User: Which surface of the bacterial DUF411 domain-containing protein does this minibinder cover?

Target: MTIYKNPSCGCCTKWAERLHKQGFDTEVRPVNNLEQIKRQVGVPSKLAACHTAEVGGYFVEGHVPAADIKRLLKEKPDNAGLTTPGMPVGSPGMEVPDHAPQPYKVYAIDHQGNAQVFASH

Starting binder: YSEEYRQLFDDARDEIEYMLEYSEPGRDEYKSARNFMRILVEVMERDGYLSEEMLESFEEMYEKLEEAIEENQ

The two are predicted to dock like this:
């Protein structure tokens, strides 16, 4: 799994650590052309996060749980990738100490940029 | 928790700055970020880890997020 980020941004560090603990071989790659990479892998502009990952021919955008990525790679659906919109409290990398996680959804994005619920947390 | 709170604040600030400057997501994403920062700052203030510098940074971000939410109705 390759994780692309802006060179000065630390926003994906905890997320990458969570994925690594769940068995992903994560490579973090600082790049100066993150917006171009997002377009090339098919991330819709409205869903763009501070980092973009690529795994198994899919994009993974935002704070997506490892279990959802594993299910994606097992099922191999005909879509472009997954996204967790925003910064949900309790999503991977957004865990607030001494605060309960809040519900959020992970979406599958098709090749036209349309979203469907992939998982609920 | 001191170092963990500090790193989480810095990571969230970086993500919010990206939203405001580059990605321009929808209203719901801005609301999600506003909710995260409000909760984090409340917990940090309660536990005594919120510096004056962090509070000033939070207030600036929060105002910008509220403007973005209003503009994306």
């Amino acid at each position: 799994m390759t994780i692309y980020k802006n060179p000065s941004c630390g926003c994906c560090t905890k997320w990458a650590e969570r994925l690594h603990k769940q068995g992903f071989d994560t490579e973090v790659r600082p790049v100066n052309n993150l917006e171009q990479i997002k377009r090339q892998v098919g991330v819709p502009s409205k869903l763009a996060a501070c980092h973009t990952a690529e795994v198994g021919g899919y994009f993974v955008e935002g704070h997506v749980p490892a279990a959802d990525i594993k299910r994606l790679l097992k099922e191999k659906p005909d879509n472009a990738g997954l996204t967790t919109p925003g910064m949900p409290v309790g999503s991977p990398g957004m865990e607030v100490p001494d605060h309960a996680p809040q519900p959020y959804k992970v979406y599958a994005i098709d090749h036209q940029g349309n979203a469907q619920v992939f998982a609920s947390h | 928790y001191s170092e963990e709170y500090r790193q989480l604040f810095d990571d969230a600030r970086d993500e919010i700055e990206y939203m405001l400057e580059y990605s321009e997501p929808g209203r719901d994403e801005y609301k999600s970020a506003r909710n995260f920062m409000r909760i984090l700052v409340e917990v940090m203030e309660r536990d005594g880890y919120l510096s004056e510098e962090m509070l000033e940074s939070f207030e600036e971000m929060y105002e910008k997020l509220e403007e973005a939410i209003e503009e994306n109705q």

Model: Mostly loops. Binder helix 1 crosses target C9 to C11, C50, H63 and M87, while helix 2 follows the target stretch from P85 to Q102. All structures and binding changes here are computed, and none is confirmed by measurement.

User: What does L8K+N35H+F36D do, across helices 1 and 2?

Model: It is predicted to impair binding. K8 trades leucine's nonpolar contacts for a salt bridge to target E95, but sits near the positive target R18. H35 still hydrogen-bonds to target Q102. D36 loses phenylalanine's contact with target M94 and V96, and its charge probably suits this greasy patch poorly. The starting design remains the incumbent.

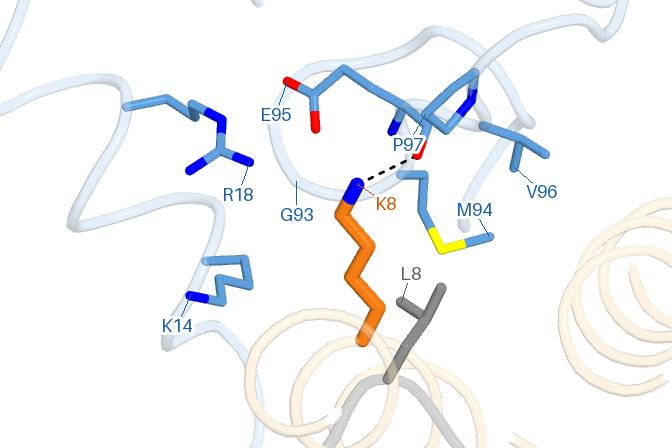
L8K near target R18, M94 and E95, with the old side chain gray, the new one orange and target residues blue. In every panel, a dashed line is a polar contact in that particular model; the text follows the consensus of the predictions, so the two can differ.

User: And D11N+P25L, in helix 1 and the following loop?

Model: Predicted binding is stronger. Proline only grazes target K46, whereas L25 rests against target A48. N11 drops a charge and loosens its contact with target C11. The added nonpolar contact may help, though neither replacement is isolated. Both carry forward in the new incumbent.

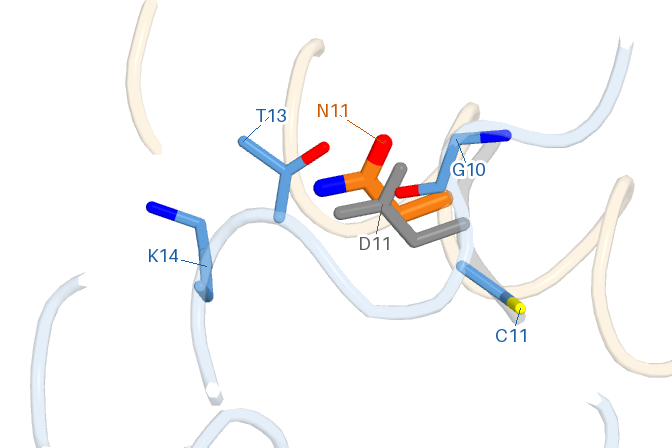
D11N beside target G10, C11, T13 and K14.

User: What about adding M19Y+Y22K+E29I, in and around that loop?

Model: This step outperforms the incumbent in silico. Y19 keeps methionine's contact with target M87 and adds a hydrogen bond to the target G86 backbone. K22 exchanges ring packing for a salt bridge to target E35. I29 reaches beyond target P85 to L47 and G86, a patch that plausibly prefers hydrocarbon to glutamate. All three join the incumbent, with their separate effects unknown.

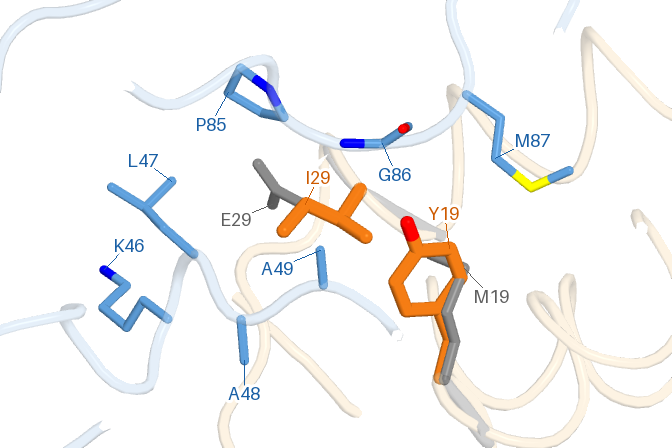
E29I and M19Y with target L47, P85, G86 and M87.

User: How does E15Q+F36P fare, in helices 1 and 2?

Model: It is predicted to bind far more weakly. Q15 preserves glutamate's contacts, including the hydrogen bond to target H63. P36 touches target M87 but gives up the ring's contacts with V89, M94 and V96. Lost packing and proline's tendency to disrupt helices are likely causes, though the missing charge could also matter.

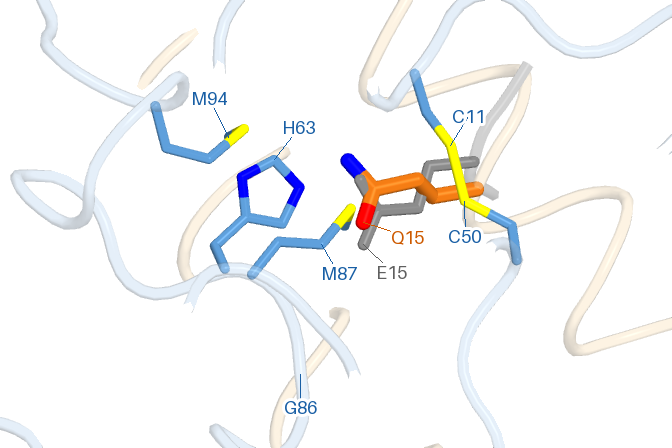
E15Q among target C11, C50, H63 and M87.

User: What follows from Y1L+E24D+D47H?

Model: Predicted binding is essentially unchanged, so the incumbent stays. At the binder's N-terminus, L1 lets go of target P97 and D98, while binder Y5 gains hydrogen bonds to both. In helix 2, H47 turns a like-charge approach to target D98 into a hydrogen bond. Loop residue D24 keeps the bond to target S45. Gains and losses may cancel.

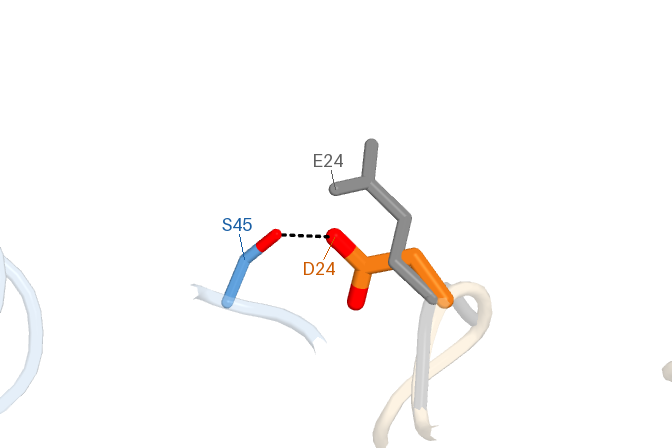
E24D next to target S45.

User: And L25Y+I29H, where the loop leads into helix 2?

Model: The calculation disfavors it. Both side chains keep their target neighbors, and Y25 adds a hydrogen bond to the target A48 backbone. However, binder G26 loses its backbone bond with target K46. That loss, or a polar histidine against target L47, may be responsible.

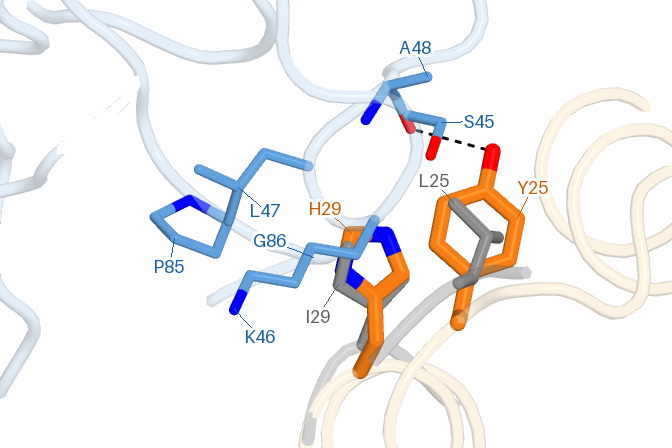
I29H and L25Y with target K46, L47, A48 and P85.

User: What happens with E15K+S32Y, in helices 1 and 2?

Model: Predicted binding is much weaker, and the binder cannot be placed reliably, so its new contacts are unknown. In the incumbent, E15 hydrogen-bonds to target H63 and S32 to the target M87 backbone. Reversing a charge or crowding serine's place with a ring could upset that fit.

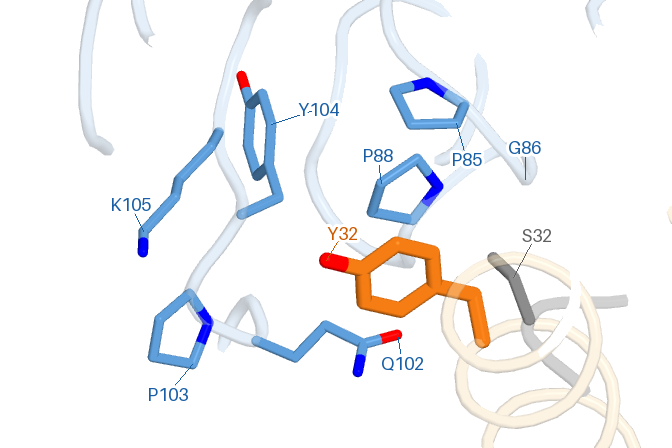
S32Y with target P85, G86, P88 and Q102.

User: How about D47H+E70R?

Model: The calculation finds little difference, and the incumbent stands. H47 again hydrogen-bonds to target D98, while position 70 in helix 3 makes no lasting contact with either side chain. Relieving the apparent repulsion at target D98 therefore seems worth little.

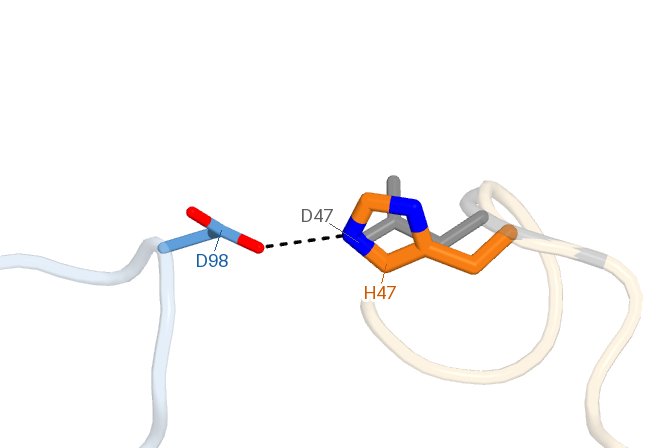
D47H beside target D98.

User: And K22R+I29T+V43A, in the loop and helix 2?

Model: It performs about equally in silico and is not kept. R22 preserves the salt bridge to target E35. T29 only skims target P85 and G86, and A43 gives up valine's packing against target V96 and H99. New contacts from binder L8, Y18 and Y19 may compensate.

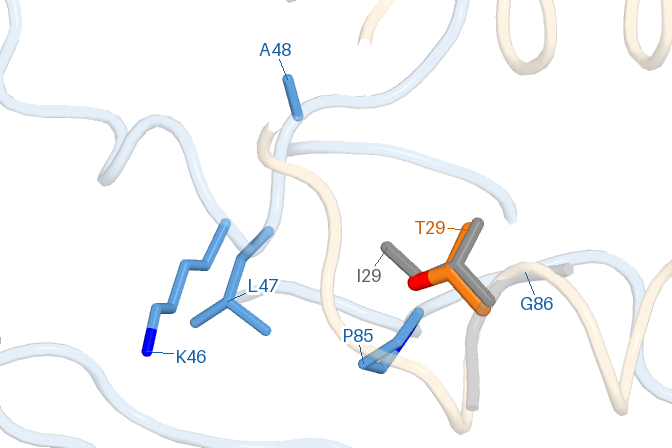
I29T near target K46, L47, P85 and G86.

User: What does E15A+F36K give?

Model: It is predicted to impair binding severely, and no dependable bound arrangement emerges. Alanine cannot make glutamate's hydrogen bond to target H63, and lysine puts a charge where phenylalanine meets target M87, V89, M94 and V96. Either could contribute.

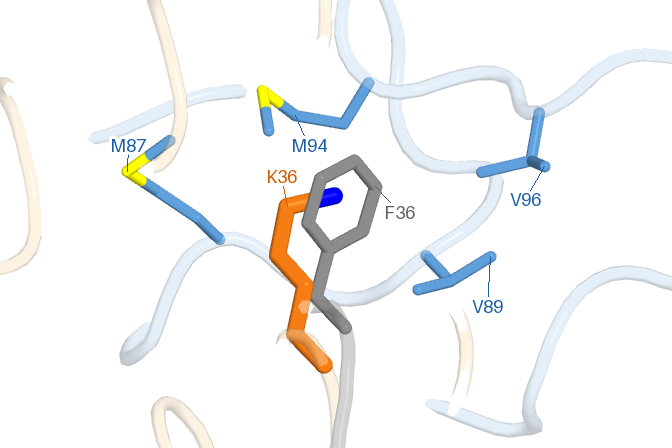
F36K with target M87, V89, M94 and V96.

User: What about E4R+E15A+Y18W, all in helix 1?

Model: This step underperforms by a wide margin in silico. R4 still touches target P97 but brings a positive charge near target R18. A15 no longer reaches target H63 or M87. Binder W18 lies against target K38 and A48 to C50, without tyrosine's hydrogen bonds to target E35 and A49. The lost polar pairings plausibly outweigh the extra ring surface.

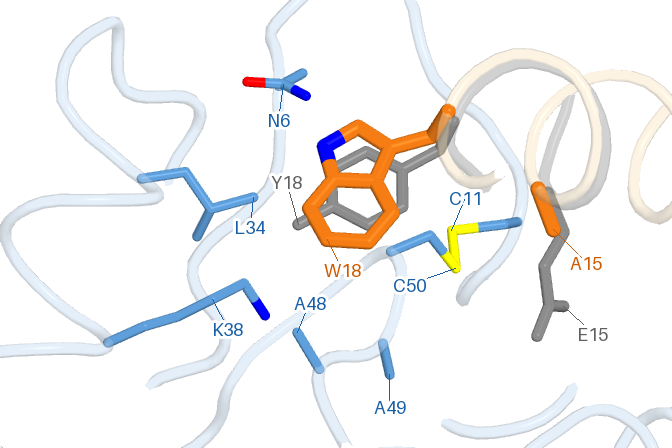
Y18W and E15A with target C11, K38, A49 and C50.

User: And Y1N+E4D+E15N?

Model: Predicted binding holds about level, leaving the incumbent in place. N1 and D4 disengage from the target's P97 region, suggesting that those contacts are dispensable. N15 stays against target C11, C50 and M87 but loses H63, so neither that hydrogen bond nor the negative charge appears strictly necessary.

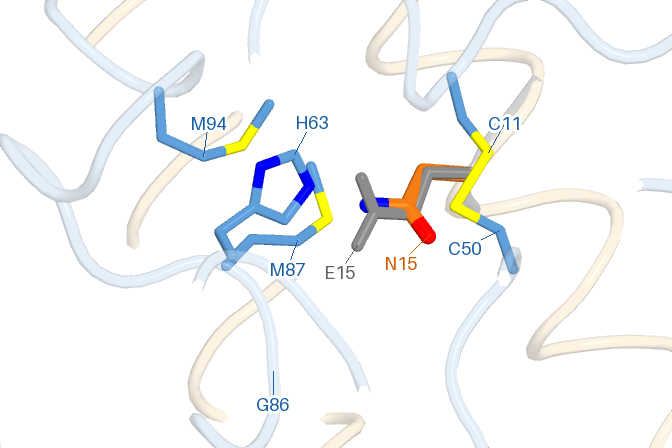
E15N among target C11, C50, H63 and M87.

User: How does E4M+E24R+D47F do?

Model: It is predicted to bind more weakly. M4 retains contact with target P97. R24 loses the hydrogen bond to target S45 and just brushes the positive K46, while F47 sets a nonpolar ring against the charged target D98. Either mismatch might explain the decline.

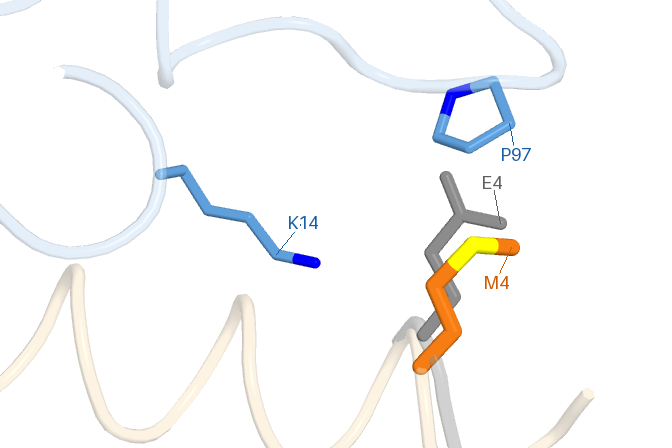
E4M near target K14 and P97.

User: What comes of L8E+E15Q, in helix 1?

Model: The calculation strongly disfavors it. In place of leucine's light contact with target G93 to P97, E8 forms a salt bridge with target K14 and touches P97. Q15 still bonds to target H63. Binder E4, N11 and I29 lose some packing, but the contacts do not readily explain so large a drop.

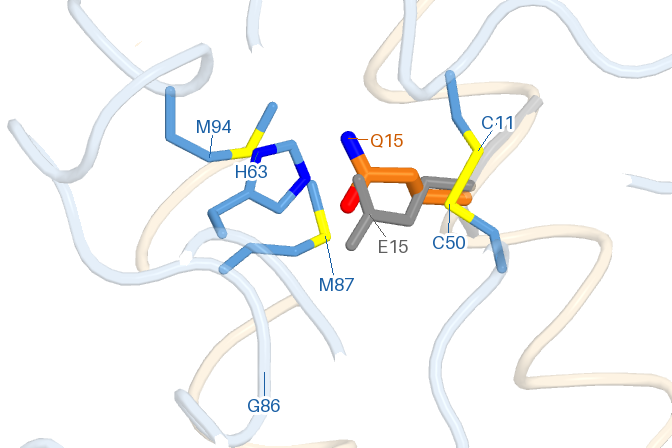
E15Q with target C50, H63, M87 and M94.

User: And A12M+D14E+L25P, in helix 1 and the loop?

Model: Predicted binding is weaker. M12 meets target M87 more fully than alanine does, and binder E14 extends its hydrogen bonding from the target G10 backbone to C11. Yet proline forfeits leucine's packing against target K46 and A48, and binder Y18 loses its bond to target A49. This fits a useful role for L25 without proving it.

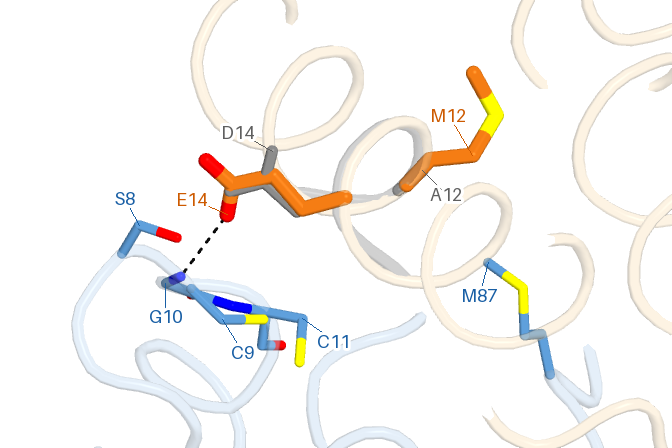
D14E and A12M with target C9, G10, C11 and M87.

User: What about L8Q+E15V+I29V?

Model: It underperforms heavily in silico. Q8 gains hydrogen bonds to the target backbone at G93 and E95, but V15 loses target H63, and the shorter V29 only grazes the patch that isoleucine covers. Binder I16 also parts from target M87, and Y18 from target A49, suggesting a broadly poorer fit.

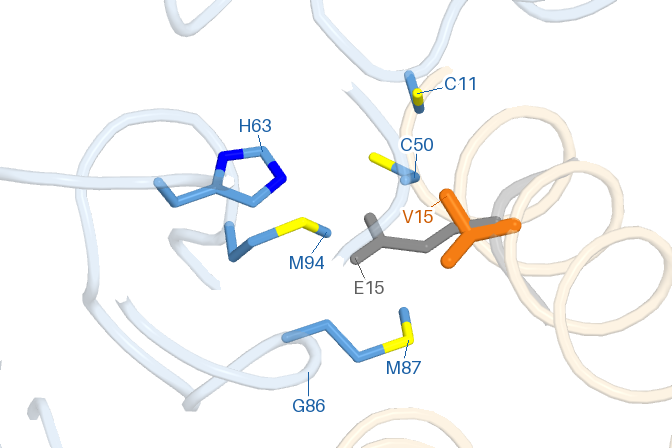
E15V among target C11, C50, H63 and M87.

User: Which design comes out best overall?

Model: The incumbent carrying D11N+M19Y+Y22K+P25L+E29I. It is predicted to bind far more tightly than the start, with a confidently modelled interface.

Its sequence: YSEEYRQLFDNARDEIEYYLEKSELGRDIYKSARNFMRILVEVMERDGYLSEEMLESFEEMYEKLEEAIEENQ

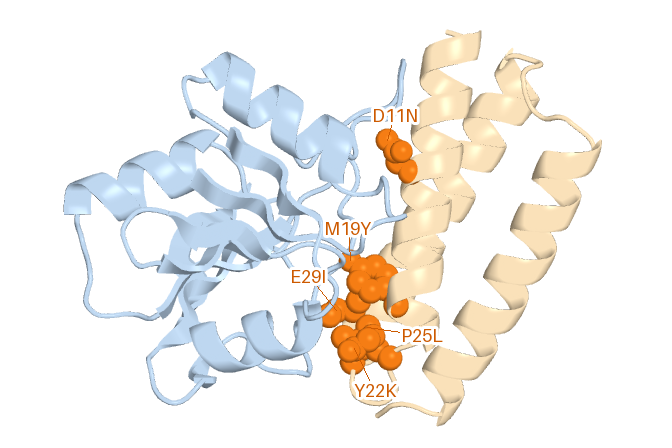
The final complex, with the target pale blue, the binder pale orange and side chains that differ from the start as orange spheres.

User: So what does this target want from a binder?

Model: Every step combines replacements, so individual roles are inferred. The predictions favor nonpolar cover for target M87, V89, M94 and V96, centered on binder F36 with I16 and I39 alongside. They also favor binder L25 and I29 against target K46 to A48, although threonine at 29 is tolerated in one combination.

Around that packing, they favor tyrosines at binder 18 and 19 that both pack and hydrogen-bond, a small polar S32, an acid at 24 for target S45, and lysine or arginine at 22 for target E35. Binder position 15 is safest as glutamate, with asparagine tolerated. Its other variants all occur in strongly disfavored combinations.

The predictions argue against a charge or proline at binder 36, a charge at 8, and disturbing hydrogen bonds to the target backbone at K46 and A49. Binder position 1 and the like-charge pairing at 47 seem to matter little.